# A nanobody against a bacterial acyl carrier protein

The surface this nanobody covered was a patch of short helices and loops on a bacterial acyl carrier protein, where greasy side chains mingled with small polar and acidic ones. All structures here were computed, and every verdict on affinity came from a prediction rather than a measurement.

Target sequence: MPVTQQYIDEIREIVAEALEIEPEEMTETSSFVDDHDGDSLRAIEILARLEKRYGVEIPQSELPKMGNLRAVYDVVAERANWDS

Starting nanobody: QVQLQESGGGLVQAGGSLRLSCAASGRTSSIDTVGWFRQAPGKEREFVATVFLSSGGTVYADFVKGRFTLSRDNAKNMVYLQMNSLKPEDTAVYYCGAGKNYLTLNDPGRIDYWGQGTQVTVSS

This is the structural model for those sequences.
Amino acid sequence: MPVTQQYIDEIREIVAEALEIEPEEMTETSSFVDDHDGDSLRAIEILARLEKRYGVEIPQSELPKMGNLRAVYDVVAERANWDS
Amino acid sequence: QVQLQESGGGLVQAGGSLRLSCAASGRTSSIDTVGWFRQAPGKEREFVATVFLSSGGTVYADFVKGRFTLSRDNAKNMVYLQMNSLKPEDTAVYYCGAGKNYLTLNDPGRIDYWGQGTQVTVSS
């Protein structure tokens, strides 16, 4: 399994738990707000769990970028300096 | 439908303070953010600060640099912007804006509800 896909799958599990959904309900592009009943509380929880899991700092000002799984991966990858 | 009513604007000397208030009414359970934006003559409306209604977390534009503080009173559906150390560059109409989701918090073009605005004038 490619390293990128491993990160996406790990993030999927974190996001799904915070949204209280099964990971299989989420696609890379499904909208947390529109498709999964997400709000700022869930998004802030996701952010905090990602910071802890990957040892990165993600300011809450980044939350407008974090509306689907792929976008979350992109934010974490940049903050963690993963190979883009 | 959500209605927003600003108050607290006025004329103040540079270095002074003002406190803006935004009262929200209507179907406020449908909104997730309430924030402040400002528009100087001939310029685009720009983000100042917002609060997440679900958590109380706040986000500020970089130019604020600690001079402004958001607070809220959920029982009264009120959001306040305490503005300290005011500069002539802060002169603008200040608008309260509310968003249905956090993704639009800093983008005036995607804000769902607006107040009528309140004028802030800072004299040198």

Numbering runs sequentially along each chain, without an antibody scheme. At the start, the binder's CDR1 met target S40 through D32. CDR2 lay against target S40, I44, Q60, S61 and L63, while CDR3 stretched from target V33 across to P64 and G67. Each trial was made on the best design so far and compared with it.

## 1. S54Y/G57Y

We began in CDR2, where binder S54 hydrogen-bonded to target S40 and G57 grazed target Q60. Both became tyrosine. Predicted affinity fell sharply, and the edits were dropped. No reliable pose emerged. Two large rings may have crowded a turn built from small residues.

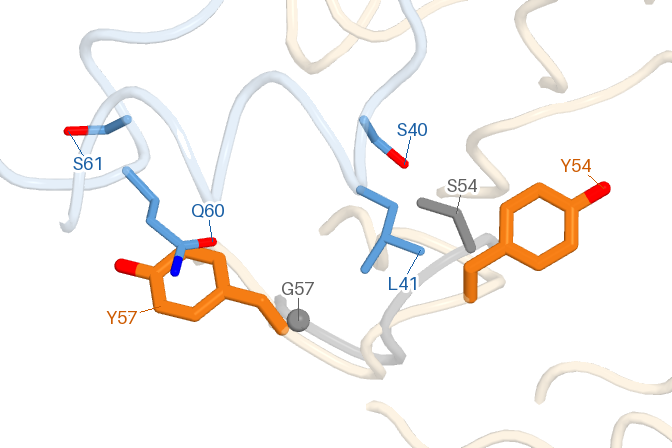
S54Y/G57Y near target S40, L41, Q60 and S61, with old side chains gray, new ones orange and target residues blue. The close-ups each come from a single predicted structure, whose polar contacts are dashed; the text goes by what most predictions agree on, which may be fewer bonds.

## 2. L103F/R110Y

In CDR3, binder L103 rested on target V33, P64 and G67, while R110 had no lasting contact. With both made aromatic, predicted affinity increased, and this became the best design so far.

The pose shifted. F103 lay against target F32, V33, G38, A43 and M66, and Y110 met V33 and D34, hydrogen-bonding to the latter. Binder N101 gained a hydrogen bond to the target's G38 backbone, and the Y102 backbone gained one to S40. Meanwhile binder F52 left S40 and I44, and D32 lost its bond to the S40 backbone. Better hydrophobic burial and the new polar anchors could both have contributed.

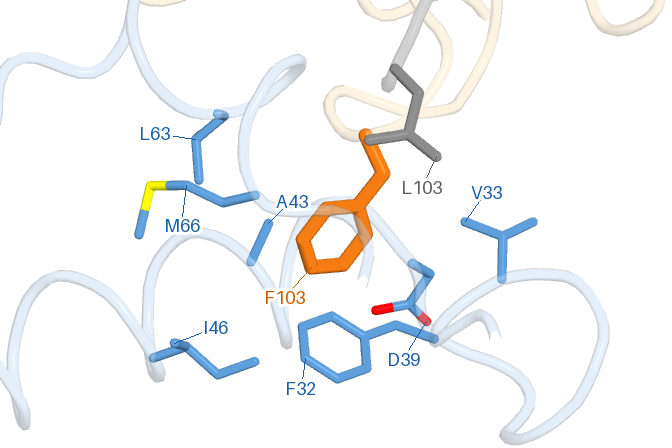
L103F among target F32, V33, D39, A43, I46, L63 and M66.

## 3. F52N/Y102M

Binder F52, in CDR2, now leaned on target Q60. Y102, in CDR3, covered target S40, I44 and L63 and bonded to S40 through its backbone. Replacing both rings was expected to reduce affinity greatly, and the pair was set aside. The complex could not be modelled with confidence. A small amide and a flexible methionine may have been poor substitutes for broad, flat surfaces.

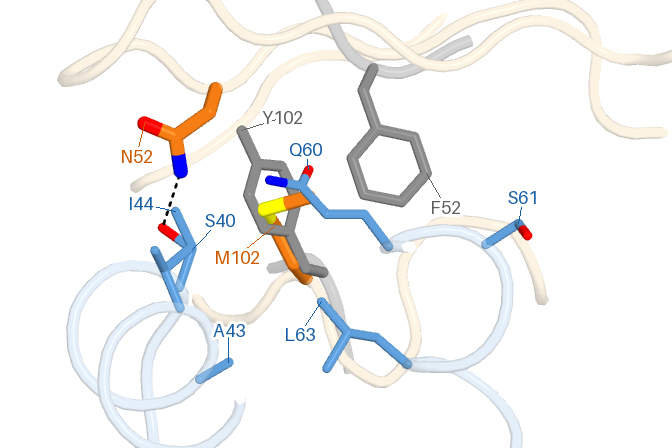
F52N/Y102M beside target S40, A43, I44, Q60, S61 and L63.

## 4. F52H/S55Q

These CDR2 residues shared a partner: binder F52 touched target Q60, and S55 hydrogen-bonded to it. The variant was expected to be a much weaker binder and was not kept. Its placement was uncertain, so we could only suspect that a more polar ring, a longer hydrogen-bonding side chain, or both, fitted poorly there.

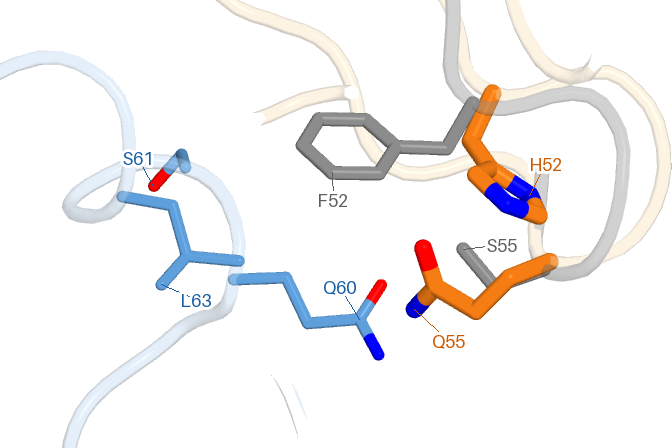
F52H/S55Q laid onto the earlier design's pose, with target Q60, S61 and L63.

## 5. T58N/T104R

Binder T58, in CDR2, only brushed target S61, whereas T104, in CDR3, sat against target V33. Predicted affinity decreased steeply, so both threonines stayed. There was no trustworthy pose to inspect. A long, charged arginine might have been awkward against valine, although the asparagine could not be cleared of blame.

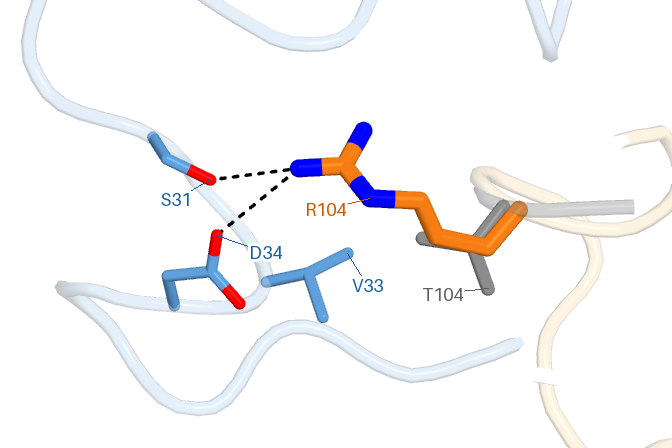
T104R near target S31, V33 and D34.

## 6. G57S

In the current pose, G57 of the binder's CDR2 made no consistent contact with the target. Serine here was expected to enhance affinity, and it was carried forward. S57 only skimmed target Q60, which hardly explained the gain. Perhaps a small side chain steadied the loop, since glycine leaves a backbone unusually free.

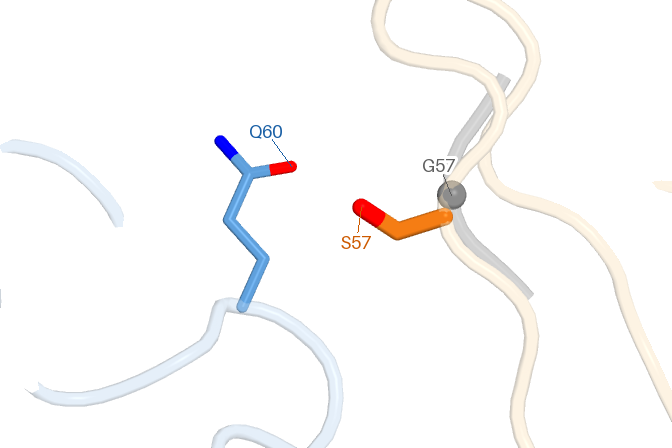
G57S next to target Q60.

## 7. N106D

Binder N106, in CDR3, lightly touched target P64. When its amide became a carboxylate, predicted affinity fell, and asparagine was retained. D106 made the same faint contact, so the cause may have been electrostatic. The target is rich in acidic residues, and a proline offers a negative charge nothing to pair with.

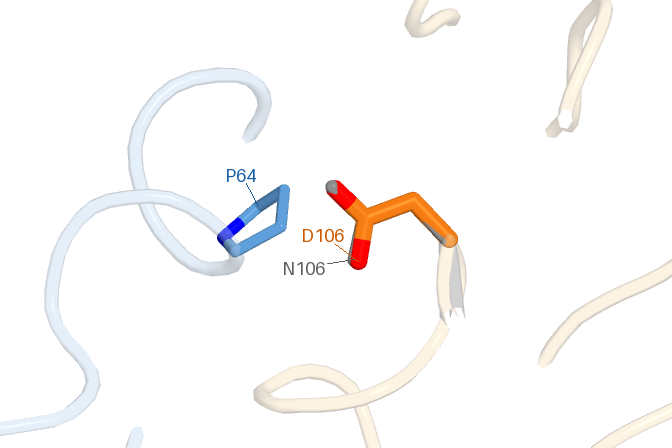
N106D next to target P64.

## 8. Y102F/Y110H

Next came two CDR3 tyrosines. Binder Y102 lay on target S40, I44 and L63, and Y110 touched target V33 and D34, with a hydrogen bond to D34. The edited design was expected to be a weaker binder and was discarded.

F102 preserved the tyrosine's contacts, including the backbone bond to S40. H110 still bonded to D34 but no longer nestled against it or V33. That lost packing was the likelier cause, though the missing hydroxyl at 102 might also have mattered.

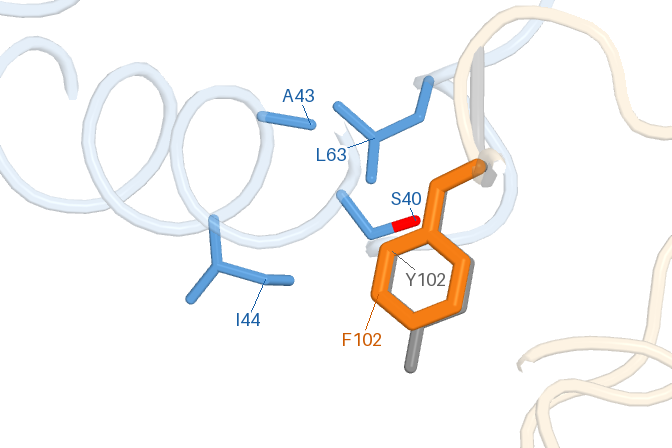
Y102F against target S40, A43, I44 and L63.

## 9. F52W/Y102M

Here binder F52, resting on target Q60 and S61, grew to tryptophan, while Y102, over target S40, I44 and L63, became methionine. Predicted affinity decreased drastically, and neither edit was kept. No convincing pose was found. Methionine at 102 had now appeared in two large losses, but each time alongside a change at 52.

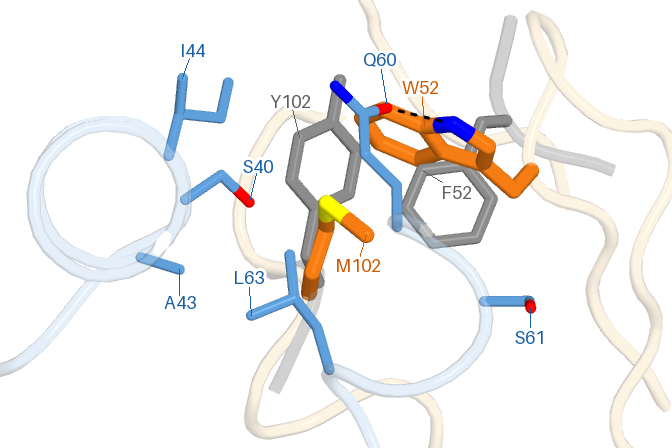
F52W/Y102M with target S40, A43, I44, Q60, S61 and L63.

## 10. F103W/L105A

In CDR3, binder F103 sat among target F32, V33, G38, A43 and M66, and L105 lay against target P64. One side chain grew and the other shrank. Predicted affinity rose, giving us a new best design so far.

W103 reached target L19, F32, V33, G38, D39, R42, A43, I46 and L63, and hydrogen-bonded to the M66 backbone. A105 lost touch with the target, while binder F52 moved from S61 onto P64. Tryptophan plausibly suited this pocket because it combines a large hydrophobic surface with a ring NH that can donate a hydrogen bond. Its contribution was not separated from the alanine's, however.

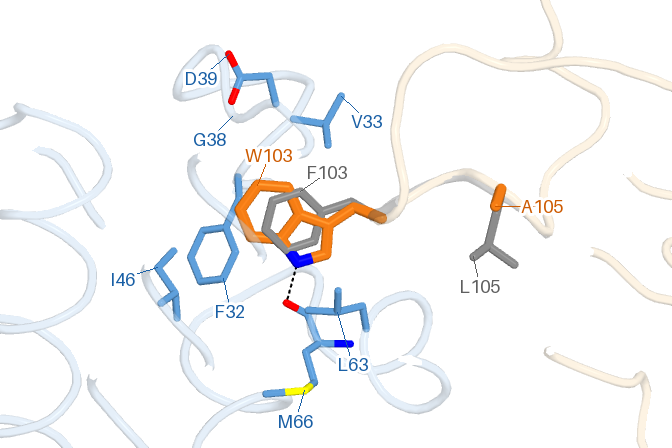
F103W/L105A with target F32, V33, G38, D39, I46, L63 and M66.

## 11. F52Y/Y102S

Binder F52 now covered target Q60, L63 and P64, and Y102 still spanned S40, I44 and L63. These edits were expected to reduce affinity severely and were left behind.

Y52 bonded to the target's Q60 backbone and touched Q60 and S61, but left L63 and P64. S102 added a hydrogen bond to S40 while giving up I44 and L63. Binder S54 and K100 also formed new hydrogen bonds. Apparently these polar gains could not make up for the hydrophobic contact lost.

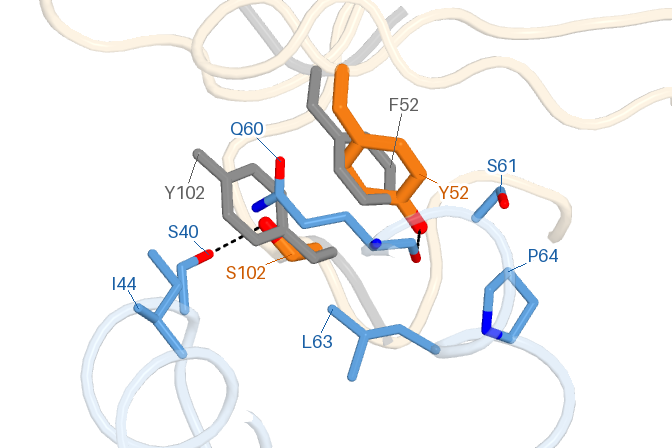
F52Y/Y102S near target S40, I44, Q60, S61, L63 and P64.

## 12. D32S/N101D

Binder D32, in CDR1, hydrogen-bonded to target S40. N101, in CDR3, bonded to the target's G38 backbone and lay against D39. Predicted affinity fell a long way, so the original residues remained. Both replacements made only glancing contacts, and both hydrogen bonds vanished. Serine was probably too short, while aspartate at 101 lacked the amide donor and brought negative charge near target D39.

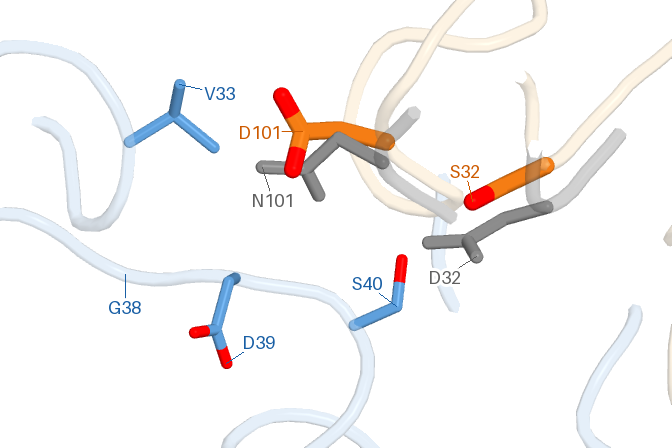
D32S/N101D beside target V33, G38, D39 and S40.

## 13. D32G

This edit removed the side chain of binder D32, the CDR1 partner of target S40. The result was expected to be a far weaker binder and was not adopted. G32 had no stable contact. CDR2 picked up contacts around target Q60 and S61, but binder V59 slipped off S61, N101 off D39, and Y110 lost its packing against D34. As a lone edit, it suggested that the aspartate helped position the wider interface.

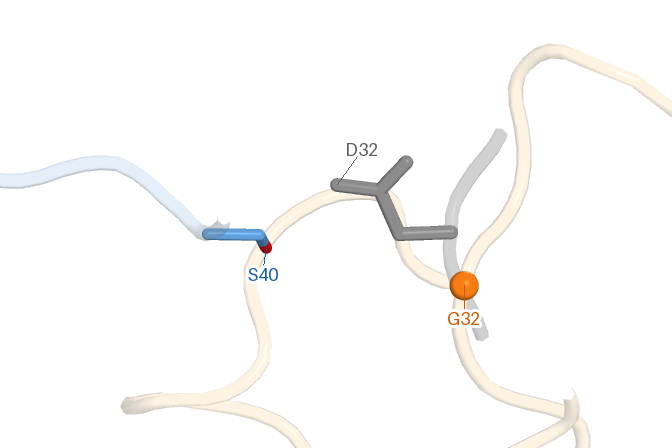
D32G near target S40.

## 14. F52H/W103V

Binder F52 lay on target Q60, L63 and P64, while W103 filled the pocket and bonded to the target's M66 backbone. With histidine and valine in their places, predicted affinity decreased greatly, and the variant was abandoned. It had no dependable pose. Valine could presumably neither fill the pocket nor supply that bond, but F52H had also featured in an earlier large loss.

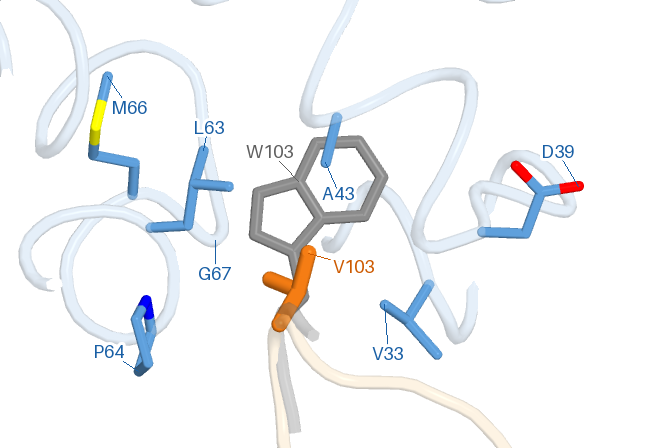
W103V among target V33, D39, A43, L63, P64, M66 and G67.

## 15. F52L/N106F

Both residues bordered target P64: binder N106 lay against it, and F52 touched it along with Q60 and L63. The pair was expected to reduce affinity substantially and went no further. L52 retained only Q60, F106 still met just P64, and binder W103 lost L63. Leucine seemed unable to span the ring's footprint, although the added bulk at 106 could also have disturbed the fit.

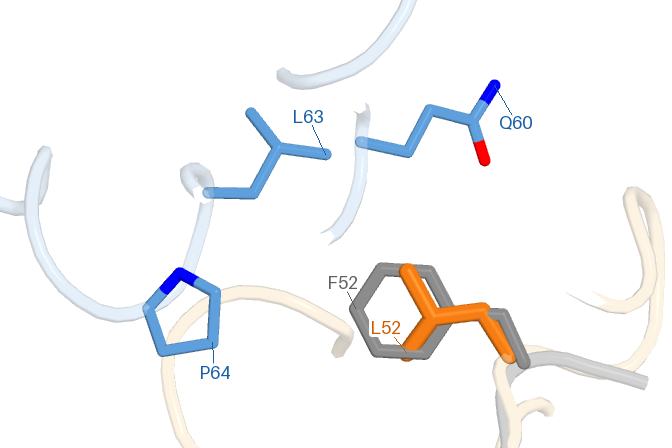
F52L against target Q60, L63 and P64.

## 16. S57T

Binder S57, which just reached target Q60 from CDR2, gained a methyl group. Predicted affinity was essentially unchanged, and serine stayed. T57 hydrogen-bonded to target Q60 and fitted against both Q60 and S61. These extra contacts brought no clear benefit, perhaps because they lay at the edge of the interface, where water competes.

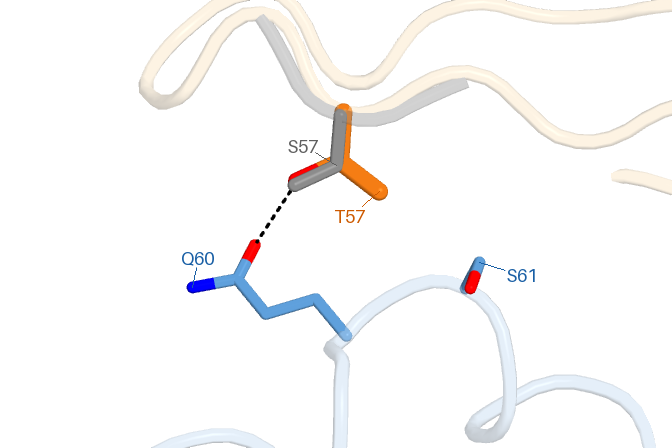
S57T beside target Q60 and S61.

## 17. T58R

Binder T58, in CDR2, had only a marginal contact with target S61. With arginine, predicted affinity held about steady, and the edit was not carried forward. R58 likewise only brushed S61, so its charge apparently found no partner. This tolerance hinted that T104R had been the greater problem in trial 5, though asparagine at 58 was never tested alone.

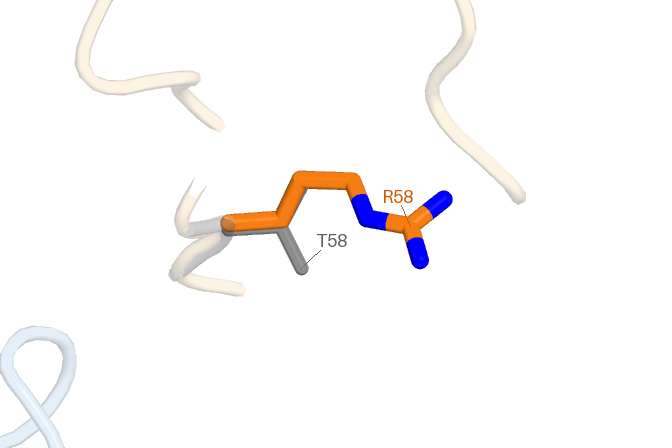
T58R, with no target residue close enough to be drawn.

## 18. F52Y/Y110I

Binder F52 covered target Q60, L63 and P64, while Y110 rested on target D34 and hydrogen-bonded to it. Predicted affinity fell heavily, and both edits were rejected. Y52 kept only Q60, again leaving L63 and P64, and I110 made no lasting contact. The loss probably reflected weaker anchoring on both flanks of the pocket.

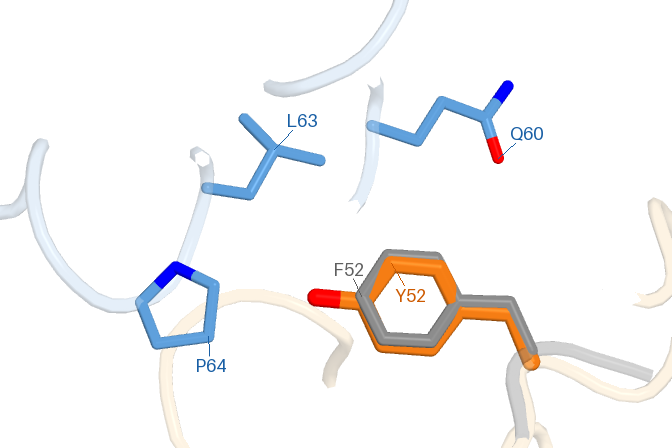
F52Y near target Q60, L63 and P64.

## What this target wants from a binder

The best design overall came from trial 10. It carried G57S, L103W, L105A and R110Y, had a confidently modelled interface, and was expected to be a much stronger binder than the starting nanobody.

Final sequence: QVQLQESGGGLVQAGGSLRLSCAASGRTSSIDTVGWFRQAPGKEREFVATVFLSSGSTVYADFVKGRFTLSRDNAKNMVYLQMNSLKPEDTAVYYCGAGKNYWTANDPGYIDYWGQGTQVTVSS

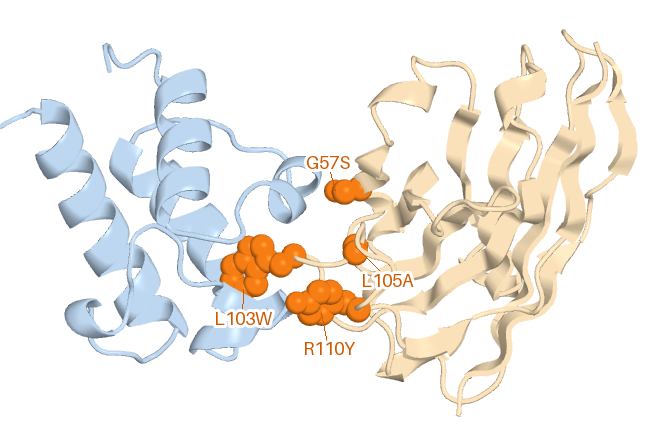
The whole final complex, with the target pale blue, the binder pale orange and side chains that differ from the start as orange spheres.

The predictions favored a large aromatic at binder position 103, best of all a tryptophan that filled the pocket lined by target L19, F32, V33, A43, I46 and L63 and bonded to the M66 backbone. Around it, they favored phenylalanine at 52 over target L63 and P64, tyrosine at 102 over I44 and L63, and tyrosine at 110 against D34. All of these preferences rested on paired edits, so individual contributions remained uncertain.

Among polar residues, the clearest case was binder D32, bonded to target S40. The predictions also favored keeping N101 against the target's G38 backbone, S55 against Q60 and T104 against V33, again on paired evidence. Serine or threonine suited position 57, and position 58 tolerated arginine.

The computed results argued against added negative charge at binder 106 and probably 101, against bulky rings at 54 and 57 together, and against trading hydrophobic coverage for extra hydrogen bonds. They favored a well-filled pocket, flanked by aromatic rings and held in place by well-positioned polar anchors.